Engineer: The target is a DUF4354 domain-containing protein from *Devosia chinhatensis*; the sequence may be one domain of it.
Target sequence: MAALAAFTTLAVATPALANDDIAIIATERANGSMALGDTIAYSKSFDIALTNTVDEPVALEDLCLVAVTAEGDTFVLDTVDESLTTGMIEPGAALNGIAVFSSDSITVHTASAVRAGSDC
The binder is a 63-residue minibinder.
Starting design: NRIKVRIFDENKLVSSFYVYPYNDKFLRIESEDGKYFMRKKTLGKQLEEALEEGKDVTFIIQN

Predicted starting complex, target first:
């Protein structure tokens, strides 16, 4: 039965489930850059799917999305669909929206996953 | 109270949206394609300052 336990562990250990109650699936959408006076801001956007994995409604206002690279660099959320941050997500329901992450480093373009964080 | 933000790529307007006050952490954004919240850091801090002054903002995409 080690194979079944390994499958369960693998599914839970993926970046899509960093918070026990909400699964996060992020699909890369676009890279961007924008002049801000004398500096350039770089951005990375994702299509986000949130799924409530428990038997009760889960509040979204405390969910903290963080973009991560394969090397472990992290980037703060800049802009997010209103629907991903307000209200509740019902048991078994899913929500979809766009999240944008920004940095003064072009390295944000290499972010490939999104997880729940603690510092928003 | 709101301001308008326009984003250009090679002299072509590619996006525009309105910015409204919301709470301590976020500004509220309304565009044709949806409603969003933007953090008051870096870009969001600049837009908050513009909002307080009632000044529309223009950005240029860098490629």
């Amino acid at each position: 039965m080690a194979a079944l336990a390994a499958f369960t562990t693998l599914a839970v250990a993926t970046p899509a489930l960093a918070n026990d109650d909400i699964a996060i699936i992020a699909t890369e959408r676009a890279n961007g850059s924008m002049a801000l006076g004398d500096t350039i801001a770089y951005s990375k956007s994702f299509d986000i799917a949130l799924t409530n994995t428990v038997d009760e409604p889960v509040a979204l206002e405390d969910l903290c999305l963080v973009a991560v690279t394969a090397e472990g660099d992290t980037f703060v959320l800049d802009t997010v669909d209103e629907s991903l941050t307000t209200g509740m997500i019902e048991p078994g329901a899913a929500l979809n929206g766009i999240a944008v992450f920004s940095s003064d480093s072009i390295t944000v373009h290499t972010a490939s996953a999104v997880r729940a964080g603690s510092d928003c | 109270n709101r301001i308008k933000v326009r984003i250009f790529d090679e002299n072509k307007l590619v996006s525009s949206f309105y910015v409204y006050p919301y709470n301590d952490k976020f500004l509220r954004i309304e565009s044709e394609d949806g409603k969003y919240f933007m953090r008051k850091k870096t870009l969001g801090k600049q837009l908050e300052e513009a909002l307080e002054e009632g000044k529309d903002v223009t950005f240029i995409i860098q490629n």
Where does it sit on the target?

Analyst: Mainly along two stretches of the target: Ser33 to Ala41, and Val76 to Thr86, with Ser102, Ser103 and Cys120 nearby. The binder's strand 4, residues 35 to 39, runs beside the second stretch, with Tyr36 against the target's Thr79, Val80 and Asp81. Its helix residues Leu43 and Gln46 and its strand 5 residue Phe59 cover the target's Leu36. Every structure and outcome here is computed by a structure prediction model's interface score, and none is confirmed by experiment.

Engineer: Start with a pair, R39L in strand 4 and I60Q in strand 5. Could you check whether they give the target a stronger partner than the starting design?

Analyst: No, an equivalent one is predicted, so the starting design stays the running best. Arg39 touches the target's Leu77 and Cys120; Leu39 rests on Asp78 and Thr79 instead. Ile60 shares a backbone hydrogen bond with the target's Ala35, which Gln60 loses. The pose also shifts, and the binder's Arg28 gains a salt bridge to the target's Glu82. Such gains may offset the losses.

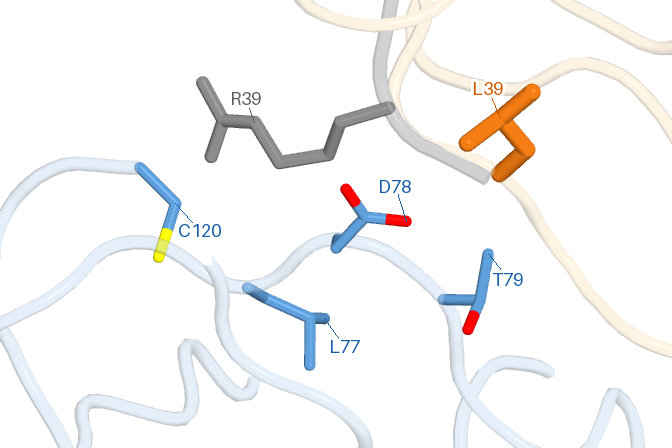
Close-up of R39L near the target's Leu77, Asp78, Thr79 and Cys120, with the old side chain gray, the new one orange and the target's residues blue. Throughout, dashed lines are the polar contacts of just the one model drawn; the description keeps to bonds found in a majority of the models.

Engineer: Next, K25I in a loop with M38Y in strand 4. Favourable or unfavourable for binding?

Analyst: Strongly unfavourable, by prediction; the running best is unchanged. Lys25's side chain hydrogen-bonds to the backbone of the target's Cys120, and isoleucine cannot do that. Met38 lies only lightly against the target's Asp78 and Thr79. The model finds no trustworthy pose for this design, so the two effects can't be separated.

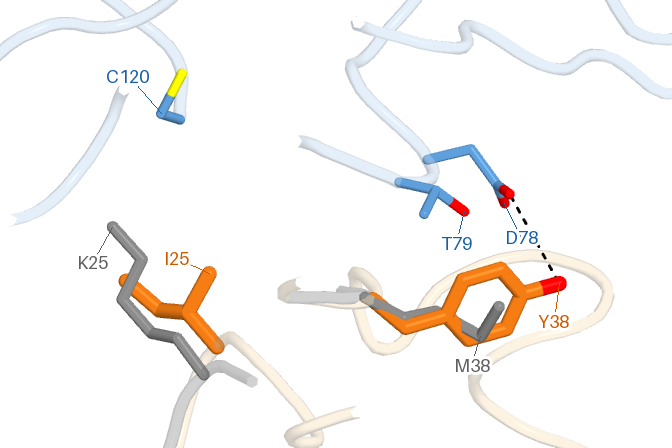
Close-up of M38Y and K25I near the target's Asp78, Thr79 and Cys120.

Engineer: Take M38F alone. Does it bring about stronger binding than that of the running best?

Analyst: No, binding is predicted to weaken, and Met38 stays. Phe38 makes a firmer contact with the target's Asp78, and other binder residues gain contacts too, but Lys25 loses its hydrogen bond to Cys120. One possible reason is that a bulky aromatic ring suits the space beside a charged aspartate poorly.

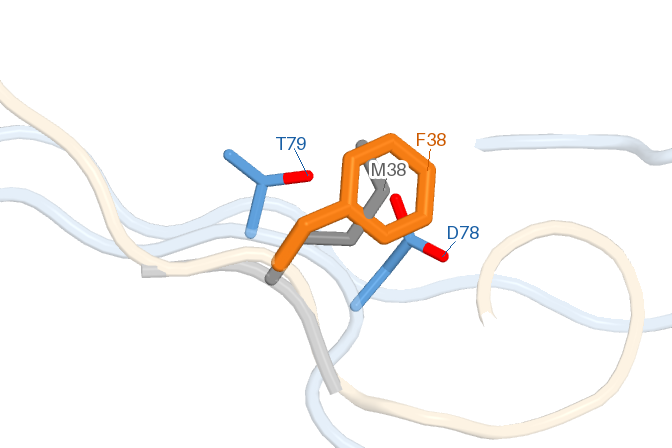
Close-up of M38F near the target's Asp78 and Thr79.

Engineer: Now Y36V in strand 4 together with Q62A near the binder's end. Does this design weaken or strengthen the association?

Analyst: It weakens it, in the prediction, so neither replacement is kept. Tyr36 covers the target's Thr79, Val80 and Asp81, while Val36 touches Glu82 and the neighbouring Phe37 takes over the vacated residues. Ala62 keeps a backbone hydrogen bond to the target's Ser33 but loses contact with Ala35. Valine's smaller size may matter, though the pair can't assign blame.

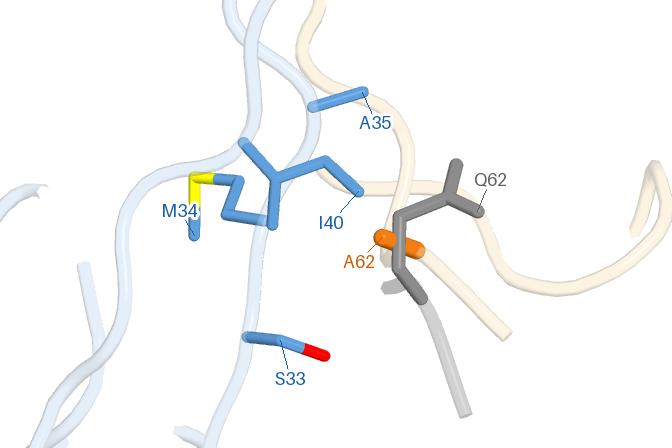
Close-up of Q62A near the target's Ser33, Met34, Ala35 and Ile40.

Engineer: Does K25R with L43G, the latter in the helix, make a stronger partner than the running best?

Analyst: No, an equivalent one is expected, and the running best stands. Arg25 switches its hydrogen bond from the target's Cys120 backbone to that of Glu61. Gly43 has no side chain to replace Leu43's contact with the target's Leu36. The pose shifts and Arg28 gains a salt bridge to Glu82, which may compensate.

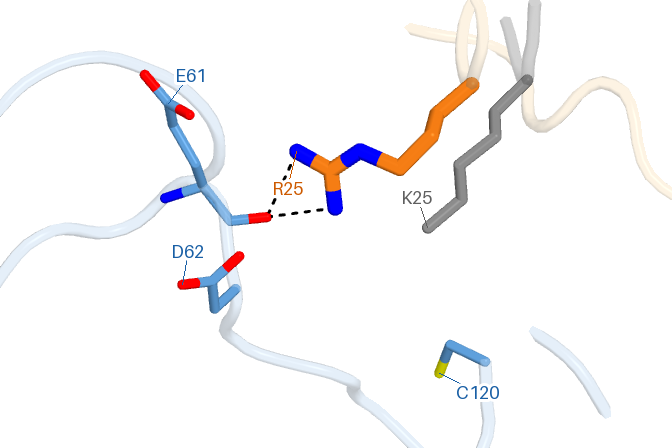
Close-up of K25R near the target's Glu61, Asp62 and Cys120.

Engineer: Back to position 36, with Y36R on its own. Favourable or unfavourable?

Analyst: Unfavourable, by prediction, so Tyr36 remains. Arg36 keeps contact with the target's Thr79 but leaves Val80 and Asp81. As the pose shifts, the binder's Leu43 and Gln46 come away from Leu36, and Phe59 from Met34. A long charged chain probably replaces the broad tyrosine ring poorly, even with an aspartate nearby.

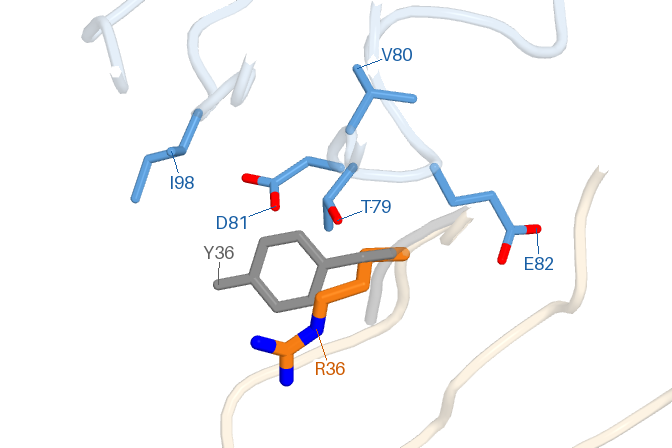
Close-up of Y36R near the target's Thr79, Val80, Asp81, Glu82 and Ile98.

Engineer: Y36Q comes with F59L in strand 5. Does stronger binding result?

Analyst: No, the prediction is weaker binding, and both positions revert. Gln36 abandons the target's Thr79, Val80 and Asp81 for Glu82. Leu59 still covers Met34 and Leu36, just as Phe59 does. The visible loss is therefore at position 36, where a polar chain may be a poor stand-in for an aromatic one, but the pair doesn't prove it.

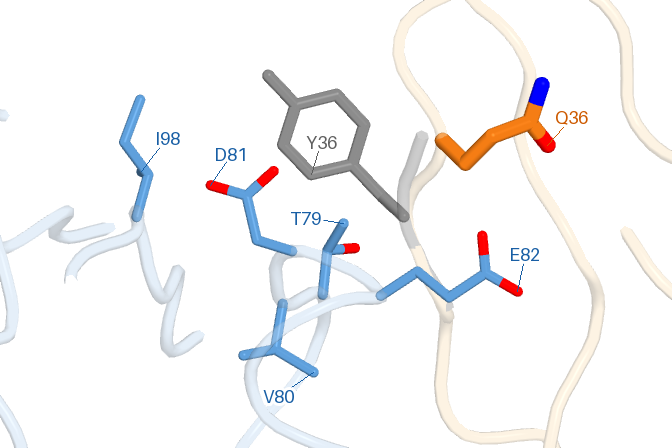
Close-up of Y36Q near the target's Thr79, Val80, Asp81, Glu82 and Ile98.

Engineer: Y36F just removes tyrosine's hydroxyl. Does it weaken or strengthen the association?

Analyst: It does neither, as modelled, and the running best keeps Tyr36. Phe36 covers the same target residues, Thr79, Val80 and Asp81. The hydroxyl seems to add little, which suggests that the ring does most of the work.

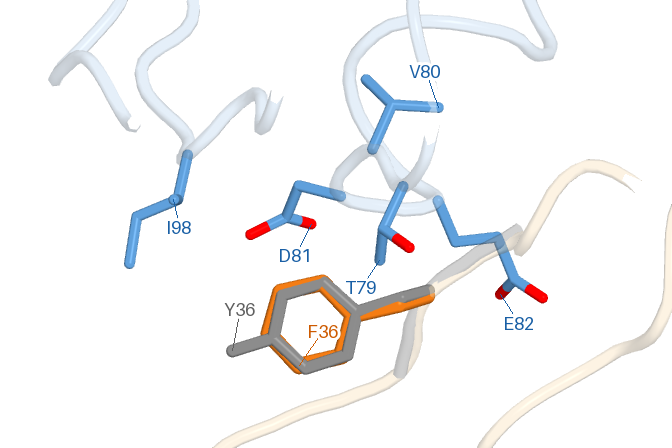
Close-up of Y36F near the target's Thr79, Val80, Asp81, Glu82 and Ile98.

Engineer: And Y36E: a stronger partner than the running best?

Analyst: No, a much weaker one is predicted, so it is dropped. The model can't place this design reliably, which leaves no new contacts to read. The likely problem is charge: Glu36 would put a negative group where the target already has Asp81 and Glu82.

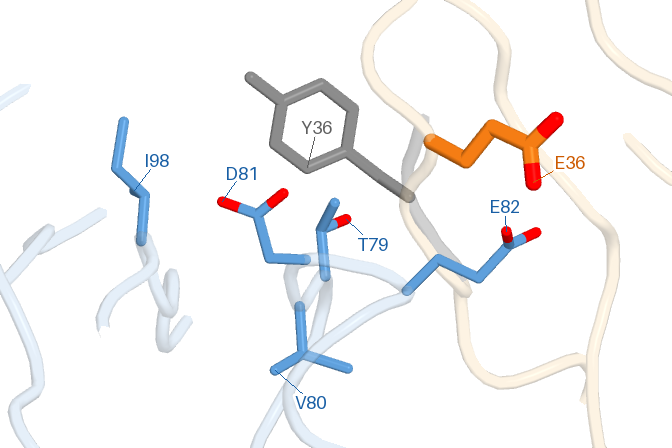
Close-up of Y36E, laid onto the earlier design's pose, near the target's Thr79, Val80, Asp81, Glu82 and Ile98.

Engineer: Two neighbours in strand 4 change together next, M38R and R39W. Favourable or unfavourable?

Analyst: Very unfavourable, by prediction, and both are discarded. In the running best, Met38 has slight contact with the target's Asp78 and Thr79, while Arg39 touches Leu77 and Cys120 and pairs with Asp78 through the backbone. This design has no dependable pose, so the contacts can't say which replacement does the harm.

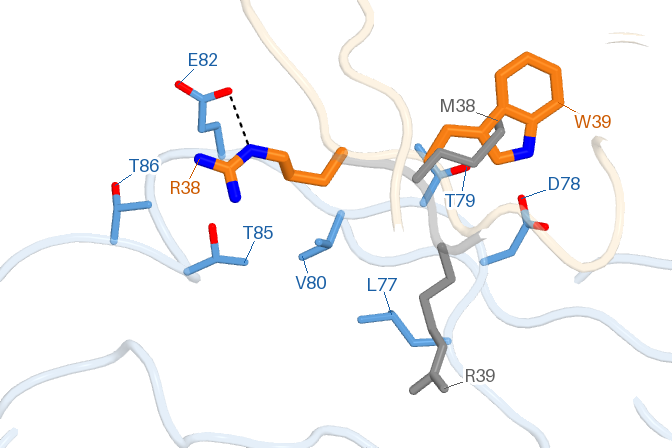
Close-up of M38R and R39W near the target's Leu77, Asp78, Thr79, Val80, Glu82, Thr85 and Thr86.

Engineer: Y36H keeps a ring, though a smaller, more polar one. Does it bring stronger binding?

Analyst: No, binding is predicted to weaken, so Tyr36 stays. His36 still meets the target's Thr79 and Asp81 but loses Val80. The pose moves, and the binder's helix gives up its contacts with Leu36. An aromatic ring alone seems not to be enough; the smaller, more polar one probably suits Val80 less well.

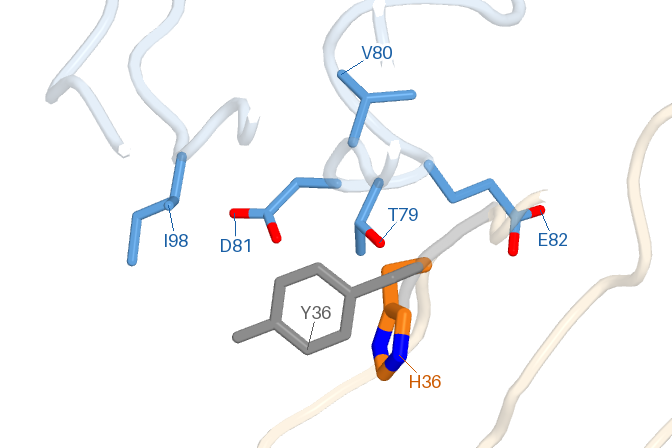
Close-up of Y36H near the target's Thr79, Val80, Asp81, Glu82 and Ile98.

Engineer: T42A sits in the loop just before the helix. Does it weaken or strengthen the association?

Analyst: It strengthens it, by prediction, and T42A is carried forward in a new running best. Residue 42 itself hardly changes, staying at the edge of the target's Leu36. The gains are next door: Arg39's side chain hydrogen-bonds to the backbone of Leu77, and Leu43 reaches Met34. Why the loop replacement brings these about, the contacts don't show.

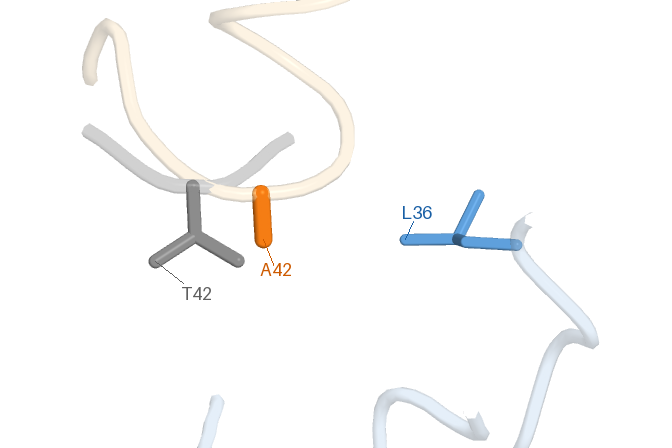
Close-up of T42A near the target's Leu36.

Engineer: On that new background, is Y36N a stronger partner?

Analyst: No, a much weaker one is predicted, and the running best keeps Tyr36 with Ala42. Asn36 turns to the target's Glu82 and gives up Thr79, Val80 and Asp81. Phe37 picks up Val80 and Asp81 in the shifted pose, but Lys25 loses its bond to Cys120. Asparagine is probably too small and polar to do the tyrosine's job.

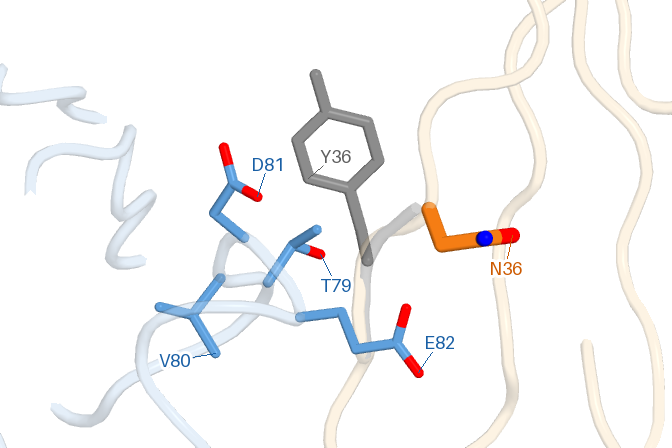
Close-up of Y36N near the target's Thr79, Val80, Asp81 and Glu82.

Engineer: Then F37L in strand 4 with A42L in the loop. Favourable or unfavourable?

Analyst: Highly favourable, by prediction, and both enter the running best. Leu37 keeps its backbone pairing with the target's Val80 and its contacts with Glu82 and Thr85, losing only Thr86. Leu42 reaches much further than Ala42, meeting the target's Ala41, Ser102 and Ser103. That new nonpolar contact is a plausible source of the gain, but the replacements aren't tested apart.

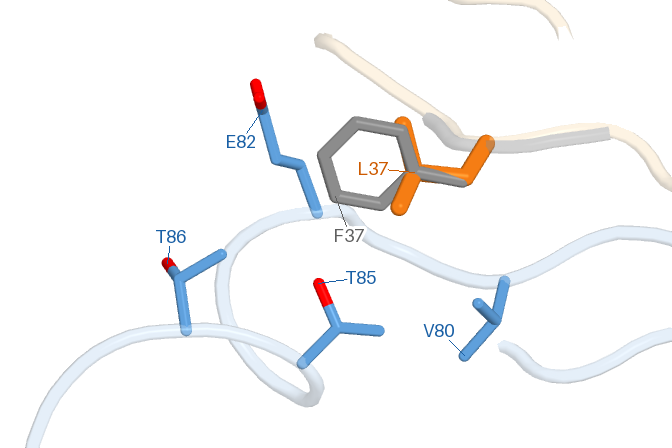
Close-up of F37L near the target's Val80, Glu82, Thr85 and Thr86.

Engineer: Q46E, in the helix, adds a negative charge. Does stronger binding result?

Analyst: No, much weaker binding is predicted, so Gln46 stays. Glu46 actually sits more firmly against the target's Leu36 than Gln46 does. However, the pose shifts, Lys25 loses Cys120 and Tyr36 loses Thr79. A charge pressed against a greasy leucine is a likely cause.

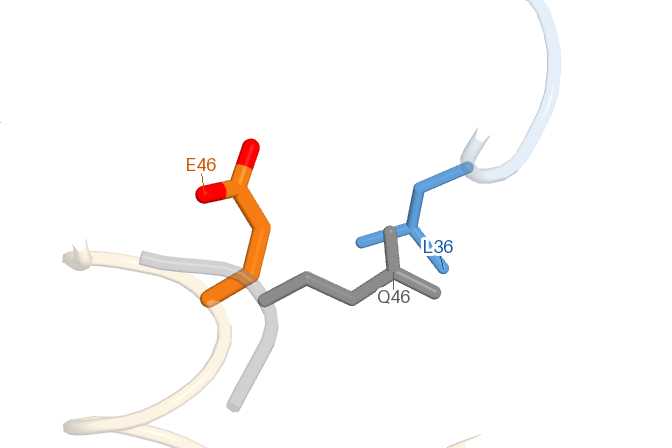
Close-up of Q46E near the target's Leu36.

Engineer: K35L and Y36M are adjacent in strand 4. Do they weaken or strengthen the association?

Analyst: They do neither, as predicted, so the running best is unchanged. Leu35 keeps Lys35's backbone pairing and contact with the target's Glu82. Met36 covers Thr79, Val80 and Asp81, as Tyr36 does. A long nonpolar chain can apparently fill the ring's place.

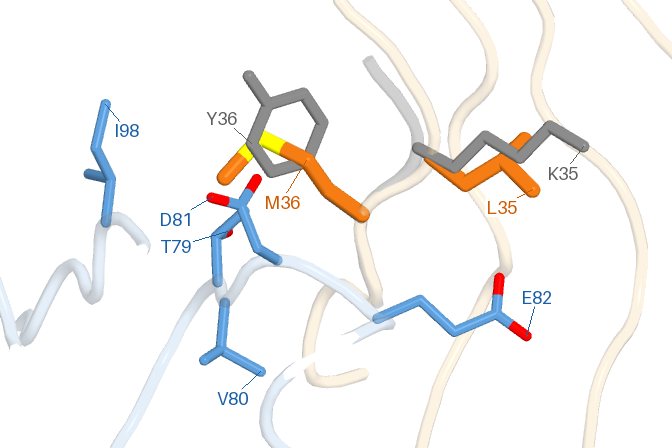
Close-up of Y36M and K35L near the target's Thr79, Val80, Asp81, Glu82 and Ile98.

Engineer: V5A in strand 1 goes with F59I in strand 5. A stronger partner?

Analyst: Yes, a stronger one is predicted, and both replacements join the running best. Residue 5 has no lasting contact with the target before or after. Ile59 covers Met34 and Leu36, where Phe59 was meeting only Met34. Leu43 also gains Thr39 and Ala41, and Gln46 gains Thr39. The contacts point towards Ile59, though V5A isn't tested separately.

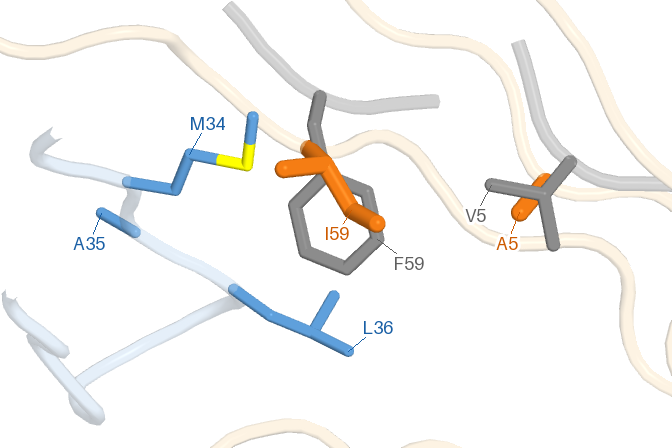
Close-up of F59I and V5A near the target's Met34, Ala35 and Leu36.

Engineer: L43R in the helix, with I59F restoring the earlier phenylalanine. Favourable or unfavourable?

Analyst: Very unfavourable, by prediction, so Leu43 and Ile59 stay. Leu43 touches the target's Met34, Leu36, Thr39 and Ala41; Arg43 trades all of these for a hydrogen bond to Ser102. Phe59 still covers Met34 and Leu36. The charged arginine probably fits this nonpolar patch badly, but the pair leaves some doubt.

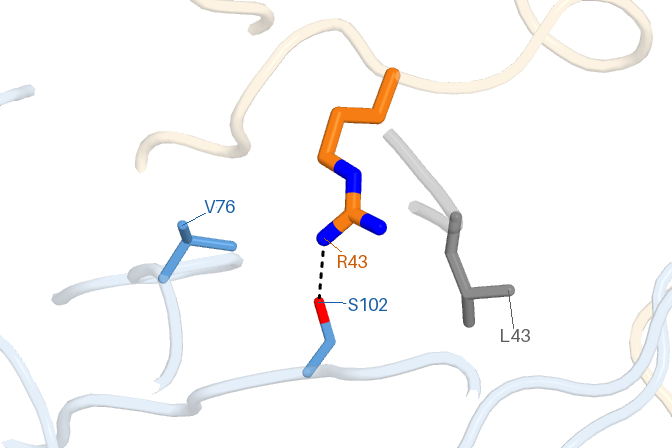
Close-up of L43R, with the old binder laid onto the new pose, near the target's Val76 and Ser102.

Engineer: Last, I59T alone. Does it bring about stronger binding?

Analyst: No, binding is predicted to weaken greatly, and Ile59 is kept. The model has no reliable pose to offer. Threonine is smaller and more polar than isoleucine, so it probably covers the target's Met34 and Leu36 less well.

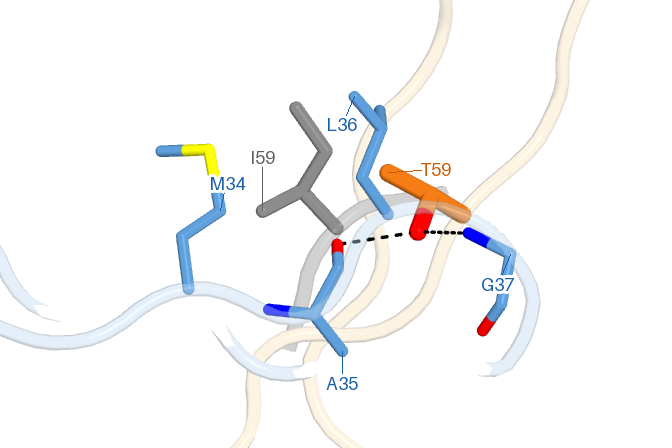
Close-up of I59T near the target's Met34, Ala35, Leu36 and Gly37.

Engineer: So which design ends up as the overall best?

Analyst: The one carrying V5A, F37L, T42L and F59I, predicted to bind far more strongly than the start.
Final design: NRIKARIFDENKLVSSFYVYPYNDKFLRIESEDGKYLMRKKLLGKQLEEALEEGKDVTIIIQN

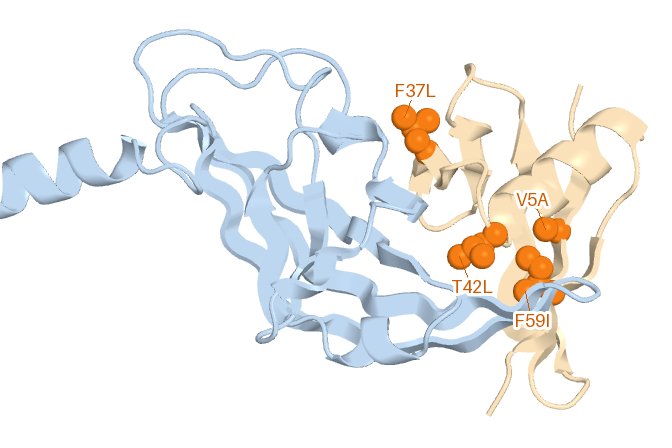
The whole final complex, with the target pale blue, the binder pale orange and the side chains that differ from the start shown as orange spheres.

Engineer: What, then, does this target want from a binder?

Analyst: The predictions favor a nonpolar surface held in place by strand pairing. At position 36, facing the target's Thr79, Val80 and Asp81, they favor a large, mostly nonpolar side chain: tyrosine and phenylalanine do equally well, and methionine holds up alongside K35L. Arginine, histidine, asparagine and especially glutamate are best avoided there.

Against the target's Met34 and Leu36, position 59 wants a nonpolar side chain. Isoleucine looks best, though it arrived with V5A, and threonine is a poor choice. Leucine at 43 serves the same patch; arginine looks harmful there, with the doubt that it came paired, while glycine was tolerated alongside K25R. Position 46 should stay uncharged, since glutamate costs a great deal.

Leucine at 42, reaching Ala41, Ser102 and Ser103, and leucine at 37 are favored as a pair. Met38 is better left alone: phenylalanine weakens the prediction by itself, and tyrosine and arginine appear only in failing pairs. Lys25's bond to Cys120 looks useful but not essential, because two designs without it match the running best.